The starting design is a 70-residue minibinder against a peptidase inhibitor I78 family protein from Acetobacteraceae.

Target sequence, possibly one domain of the protein: MNRLAAAVLLLSVATACAQPAEGCLRHQAGFAALIGGSPEAARAALERMPGIRSVRVGGPDTPMTRDYRPDRATVLVEGGVVRSITCG

Starting binder: GYVPVKYSVKYKPKGKKEKTYDDMEMLVPEGAPLPDKVTFETKKGNVFTVPSKDSSKVTKDDNTLEFKLQ

The binder lays its third strand along a target loop running from Pro60 to Arg66. Binder Thr39 and Glu41 form backbone hydrogen bonds with target Arg66 and Met64, while binder Lys43 and Lys44 do the same with target Pro60. Side chains from several binder strands gather around target Pro63. Every structure and effect on binding here comes from computation, not experiment.

## Leu27Gln and Glu41Pro

Binder Leu27, in a loop, rests against target Arg69. Binder Glu41 supplements its backbone bond with a salt bridge to target Arg66. With these changes, predicted binding suffers badly, and no reliable pose emerges. Proline lacks a backbone NH and probably disrupts the strand pairing, though Gln27 may contribute.

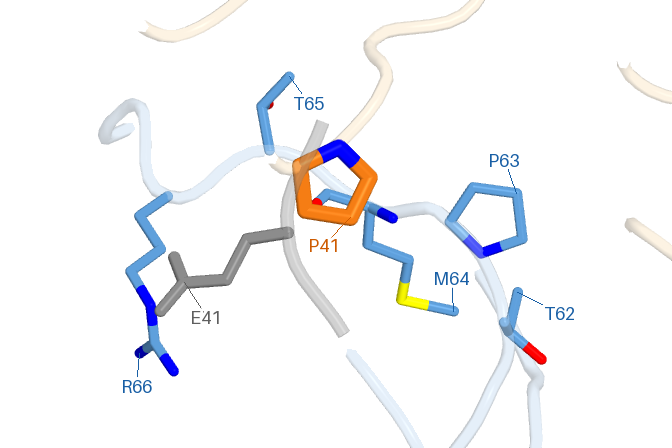
Glu41Pro beside target Thr62 to Arg66, with the old side chain gray, the new one orange and target residues blue. Each close-up shows one of several predicted models, with close polar atoms joined by dashes; the text goes by what most predictions agree on, which may be fewer bonds.

## Glu25Pro and Lys44Arg

Both changes fall in binder loops: Glu25 has no lasting contact, while Lys44 lies against target Pro60 and Asp61. With the pair in place, the target is predicted to be engaged better, and this mutant becomes the current lead.

Arg44 keeps the backbone bond and adds a salt bridge to target Asp61, a natural partner for its guanidinium group. Pro25 meets target Arg56, and nearby binder Met24 gains contact with target Met64. Either change could explain the gain.

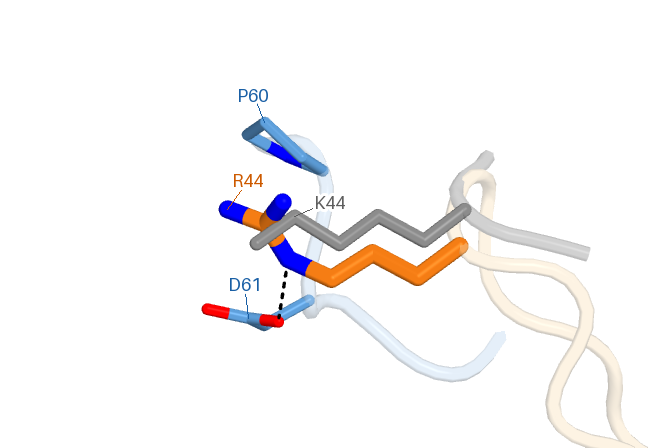
Lys44Arg with target Pro60 and Asp61.

## Lys16Trp and Phe40Arg

The binder's loop residue Lys16 pairs with target Asp61, and its third-strand Phe40 covers target Pro63, Met64 and Thr65. This mutant is expected to bind far worse than the current lead. It finds no convincing placement, plausibly because it removes a salt bridge while pushing a charge into a largely nonpolar contact.

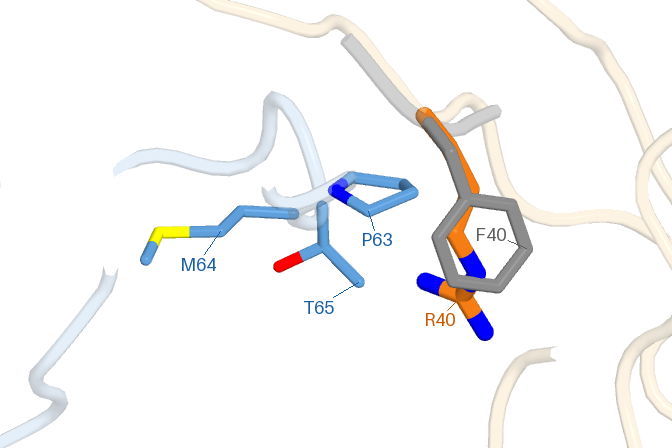
Phe40Arg with target Pro63, Met64 and Thr65.

## Pro13Phe and Thr42Lys

Binder Pro13, in a loop, touches target Asp61, while Thr42 on the third strand touches target Asp61 and Pro63. Here, modelled binding drops sharply.

Phe13 makes no steady contact. Binder Lys42 and Lys43 both form salt bridges to target Asp61, but Lys16 loses its own, and Lys43 loses its backbone bond to target Pro60. The new charge pairs apparently cannot make up for the disturbed fit.

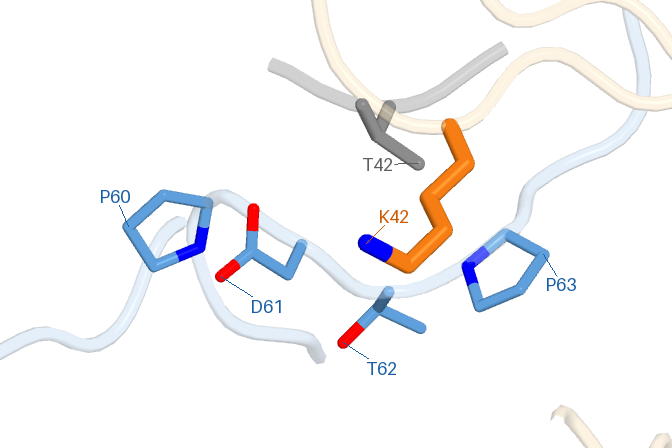
Thr42Lys with target Pro60 to Pro63.

## Tyr21Phe and Glu41Met

Tyr21, on the binder's second strand, spans target Asp61 to Pro63, and binder Glu41 pairs with target Arg66. With both replaced, computed engagement is weaker than the current lead's. Phe21, lacking the hydroxyl, no longer reaches Asp61. Met41 keeps the backbone bond but cannot form the salt bridge, a likely part of the cost.

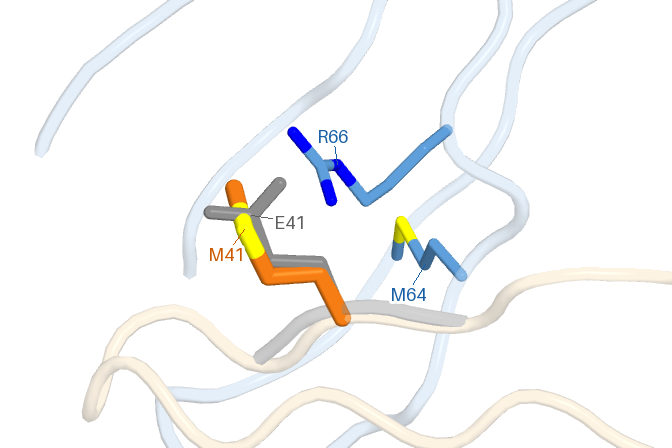
Glu41Met with target Met64 and Arg66.

## Pro13Ile and Val28Trp

Of these two binder loop residues, Pro13 touches target Asp61 and Val28 has no regular partner. The mutant is predicted to bind worse. Neither new side chain settles on the target, and binder Lys16 loses its salt bridge to Asp61. Proline may help shape the loop carrying that lysine.

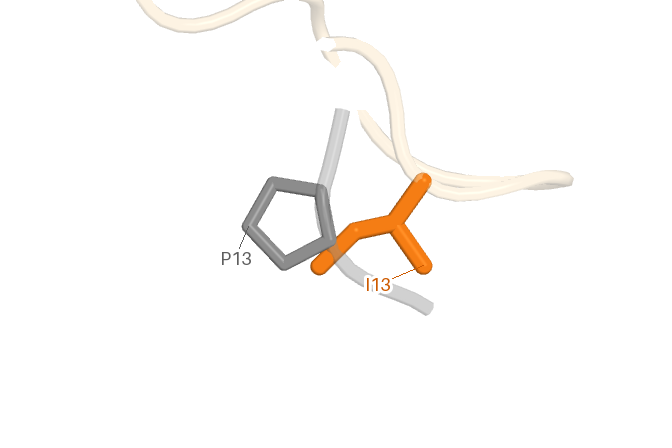
Pro13Ile, with the old binder laid onto the new pose and no target residue close enough to draw.

## Met24Tyr and Phe40Arg

The binder's loop residue Met24 leans on target Thr62 and Met64, while Phe40 covers target Pro63 to Thr65. Predicted binding suffers heavily, leaving no dependable pose. Arg40 has now appeared in two such collapses, which casts suspicion on it, although neither tests it alone.

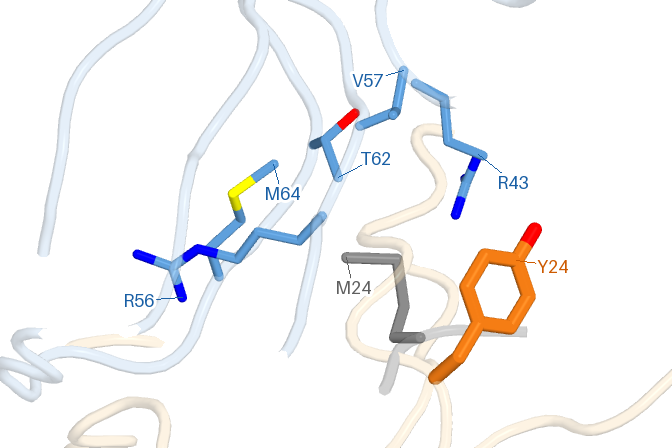
Met24Tyr, laid onto the earlier design's pose, with target Arg43, Arg56, Val57, Thr62 and Met64.

## Phe40Thr and Lys43Ala

These changes shrink binder Phe40, over target Pro63 to Thr65, and Lys43, against target Pro60. With the smaller residues in place, the target is held less well in the prediction. Ala43 preserves the backbone bond, but Thr40 falls short of Thr65, suggesting that lost coverage matters.

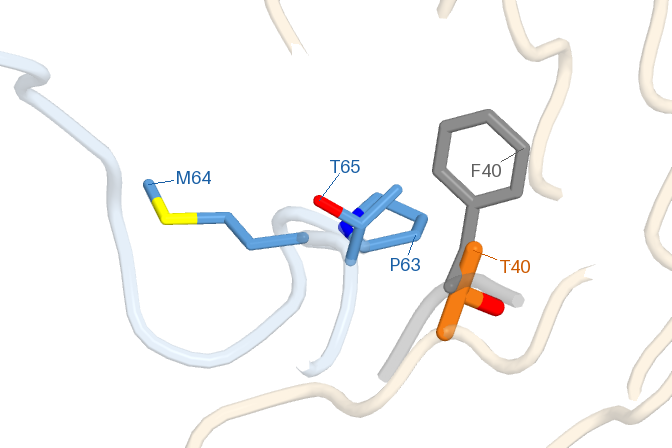
Phe40Thr with target Pro63, Met64 and Thr65.

## Phe40Leu and Glu41Asp

Together, binder Phe40 and Glu41 contact target Pro63 through Arg66. This conservative mutant is expected to bind worse than the current lead. Both new residues keep their partners, salt bridge included, so the contacts offer no clear explanation. Smaller side chains may simply fit less snugly.

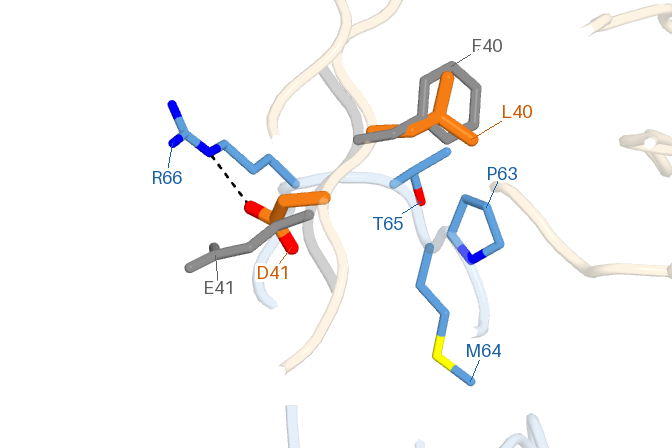
Phe40Leu and Glu41Asp with target Pro63 to Arg66.

## Glu41Leu and Lys43Glu

Binder Glu41 offsets the charge of target Arg66, and binder Lys43 sits on target Pro60. With these changes, computed binding declines. Both backbone bonds survive, but the Arg66 salt bridge goes, and binder Met24 and Pro25 slip off target Met64 and Arg56. Glu43 may also be an unwelcome charge near target Asp61.

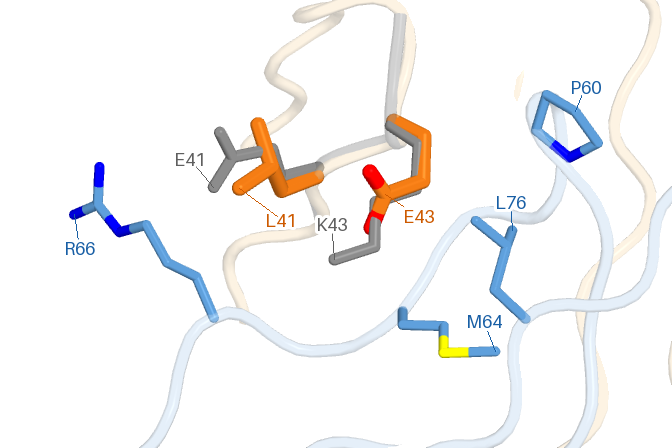
Glu41Leu and Lys43Glu with target Pro60, Met64, Arg66 and Leu76.

## Pro13Tyr and Lys43Phe

Binder Pro13 and Lys43 touch target Asp61 and Pro60, respectively. With aromatic rings at both positions, modelled engagement is poorer. Tyr13 still meets Asp61, and Phe43 keeps its backbone bond while reaching target Leu76. However, binder Met24 and Pro25 again lose target Met64 and Arg56, which may outweigh the added contact.

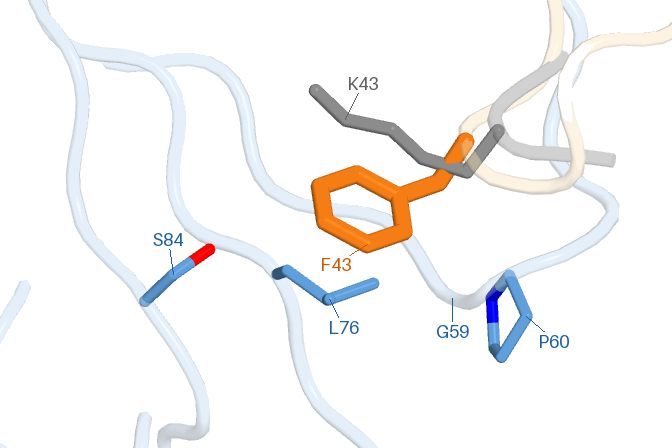
Lys43Phe with target Gly59, Pro60, Leu76 and Ser84.

## Phe40Lys and Glu41Asp

Binder Phe40 lies across target Pro63 to Thr65, beside Glu41's salt bridge to target Arg66. This mutant is predicted to bind far worse, with no trustworthy pose. Asp41 still allows docking when paired with Leu40, so the extra damage points to lysine, probably because its charge is costly to bury.

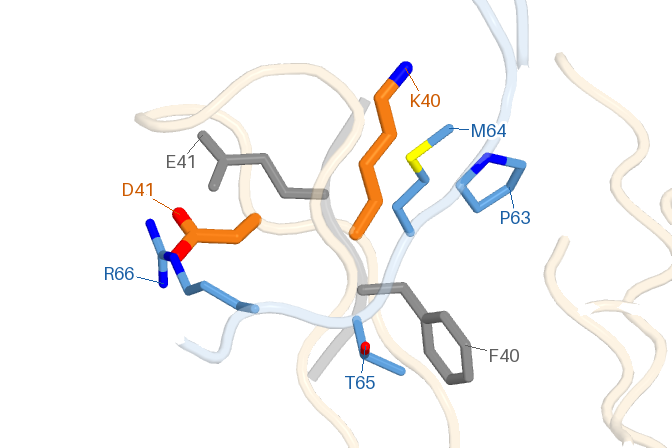
Phe40Lys and Glu41Asp, laid onto the earlier design's pose, with target Pro63 to Arg66.

## Leu27Tyr and Phe40Trp

In the current lead, Leu27 hydrogen-bonds through its backbone to target Arg69, and Phe40 covers target Pro63 to Thr65. Predicted binding is essentially unaffected by the changes, and the current lead stays. Tyr27 rests against Arg69 without the bond, while Trp40 covers the same three residues. Position 40 seems to have room for a larger aromatic ring.

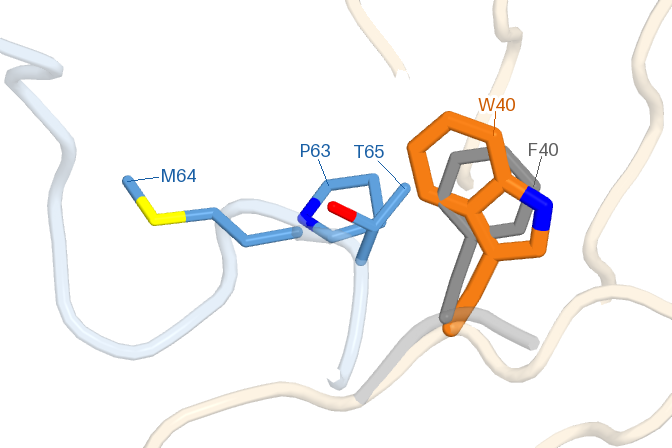
Phe40Trp with target Pro63, Met64 and Thr65.

## Tyr7Phe and Arg44His

Tyr7, on the binder's first strand, contacts target Thr65, while binder Arg44 grips target Pro60 and Asp61. With both changed, computed engagement is much weaker. Phe7 only grazes Thr65. His44 stays beside Pro60 but loses both the backbone bond and the salt bridge, as might be expected of a shorter, mostly neutral residue that fits differently.

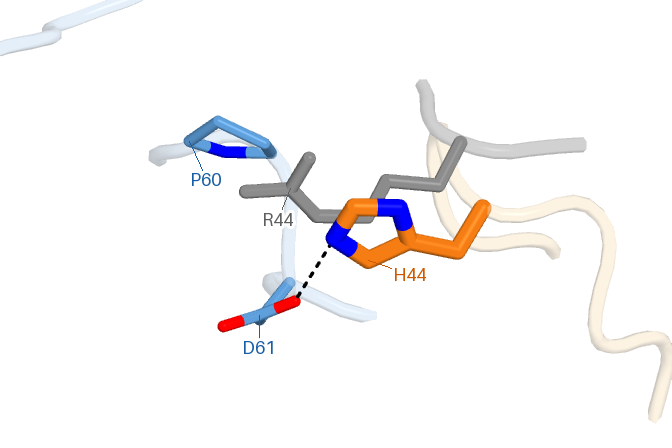
Arg44His with target Pro60 and Asp61.

## Met26Pro and Pro29Glu

In the loop after the binder's second strand, Met26 just brushes target Thr65 and Pro29 has no stable contact. This mutant is predicted to bind far better, and it becomes the current lead.

The backbone of Pro26 now hydrogen-bonds to target Arg69, and Glu29 brings a complementary charge into glancing contact with that arginine. Proline may hold the loop in a suitable shape, but the two contributions cannot be separated.

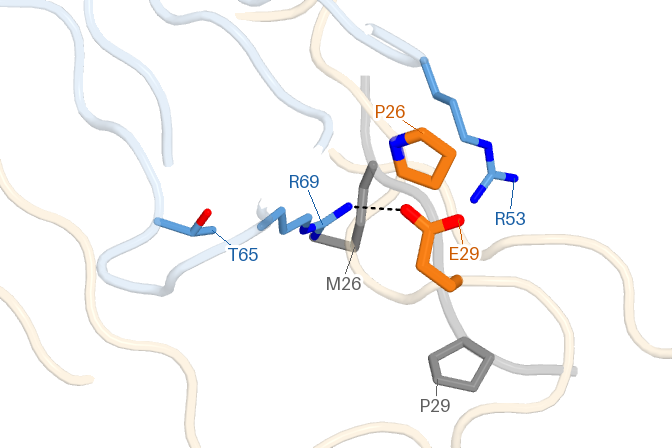
Met26Pro and Pro29Glu with target Arg53, Thr65 and Arg69.

## Met24Lys and Thr42Leu

Binder Met24 now touches target Met64, and binder Thr42 nestles against target Asp61, Thr62 and Pro63. After these changes, modelled binding falls steeply and no credible pose remains. Leucine may crowd a site suited to small, polar threonine, while lysine puts a charge at a nonpolar contact.

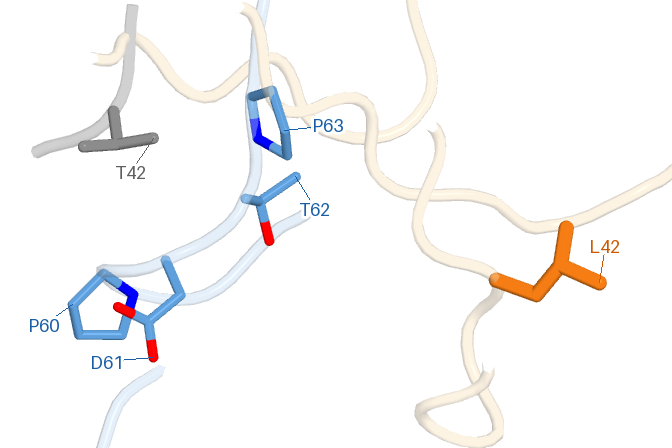
Thr42Leu, laid onto the earlier design's pose, with target Pro60 to Pro63.

## Glu41Gln and Arg44Pro

Binder Glu41 and Arg44 form salt bridges with target Arg66 and Asp61, respectively. With glutamine and proline in place, predicted engagement is far worse than the current lead's. Gln41 keeps its backbone bond and offers Arg66 a neutral hydrogen bond, but Pro44 loses steady contact altogether. Giving up two salt bridges and a backbone bond to target Pro60 probably explains the drop.

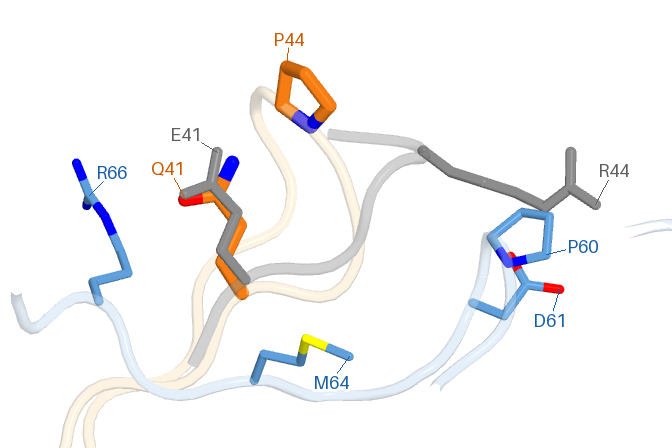
Glu41Gln and Arg44Pro with target Pro60, Asp61, Met64 and Arg66.

## What this target wants

The best design carries Glu25Pro, Met26Pro, Pro29Glu and Lys44Arg. Its interface is confidently modelled, and it is predicted to bind far better than the start.

Final binder: GYVPVKYSVKYKPKGKKEKTYDDMPPLVEEGAPLPDKVTFETKRGNVFTVPSKDSSKVTKDDNTLEFKLQ

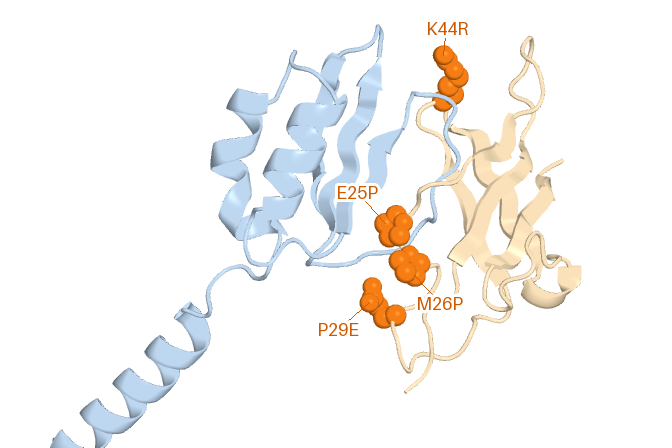
The final complex, with the target pale blue, the binder pale orange and side chains that differ from the start as orange spheres.

The predictions favor a binder whose backbone pairs with the target's Pro60 to Arg66 loop through positions 39, 41, 43 and 44. Along that edge, they favor a large aromatic at 40, glutamate at 41 facing target Arg66, compact threonine at 42, and arginine at 44 facing target Asp61. They also favor keeping binder Pro13 and Lys16 near Asp61, and a loop with Pro25, Pro26 and Glu29 that touches target Arg56 and offers its backbone to target Arg69.

Because the changes come in pairs, most single-residue preferences are inferences. With that caution, the predictions argue against a positive charge or smaller side chain at binder position 40, a longer one at 42, proline at 41 or 44, and any change that gives up the salt bridges to target Asp61 and Arg66.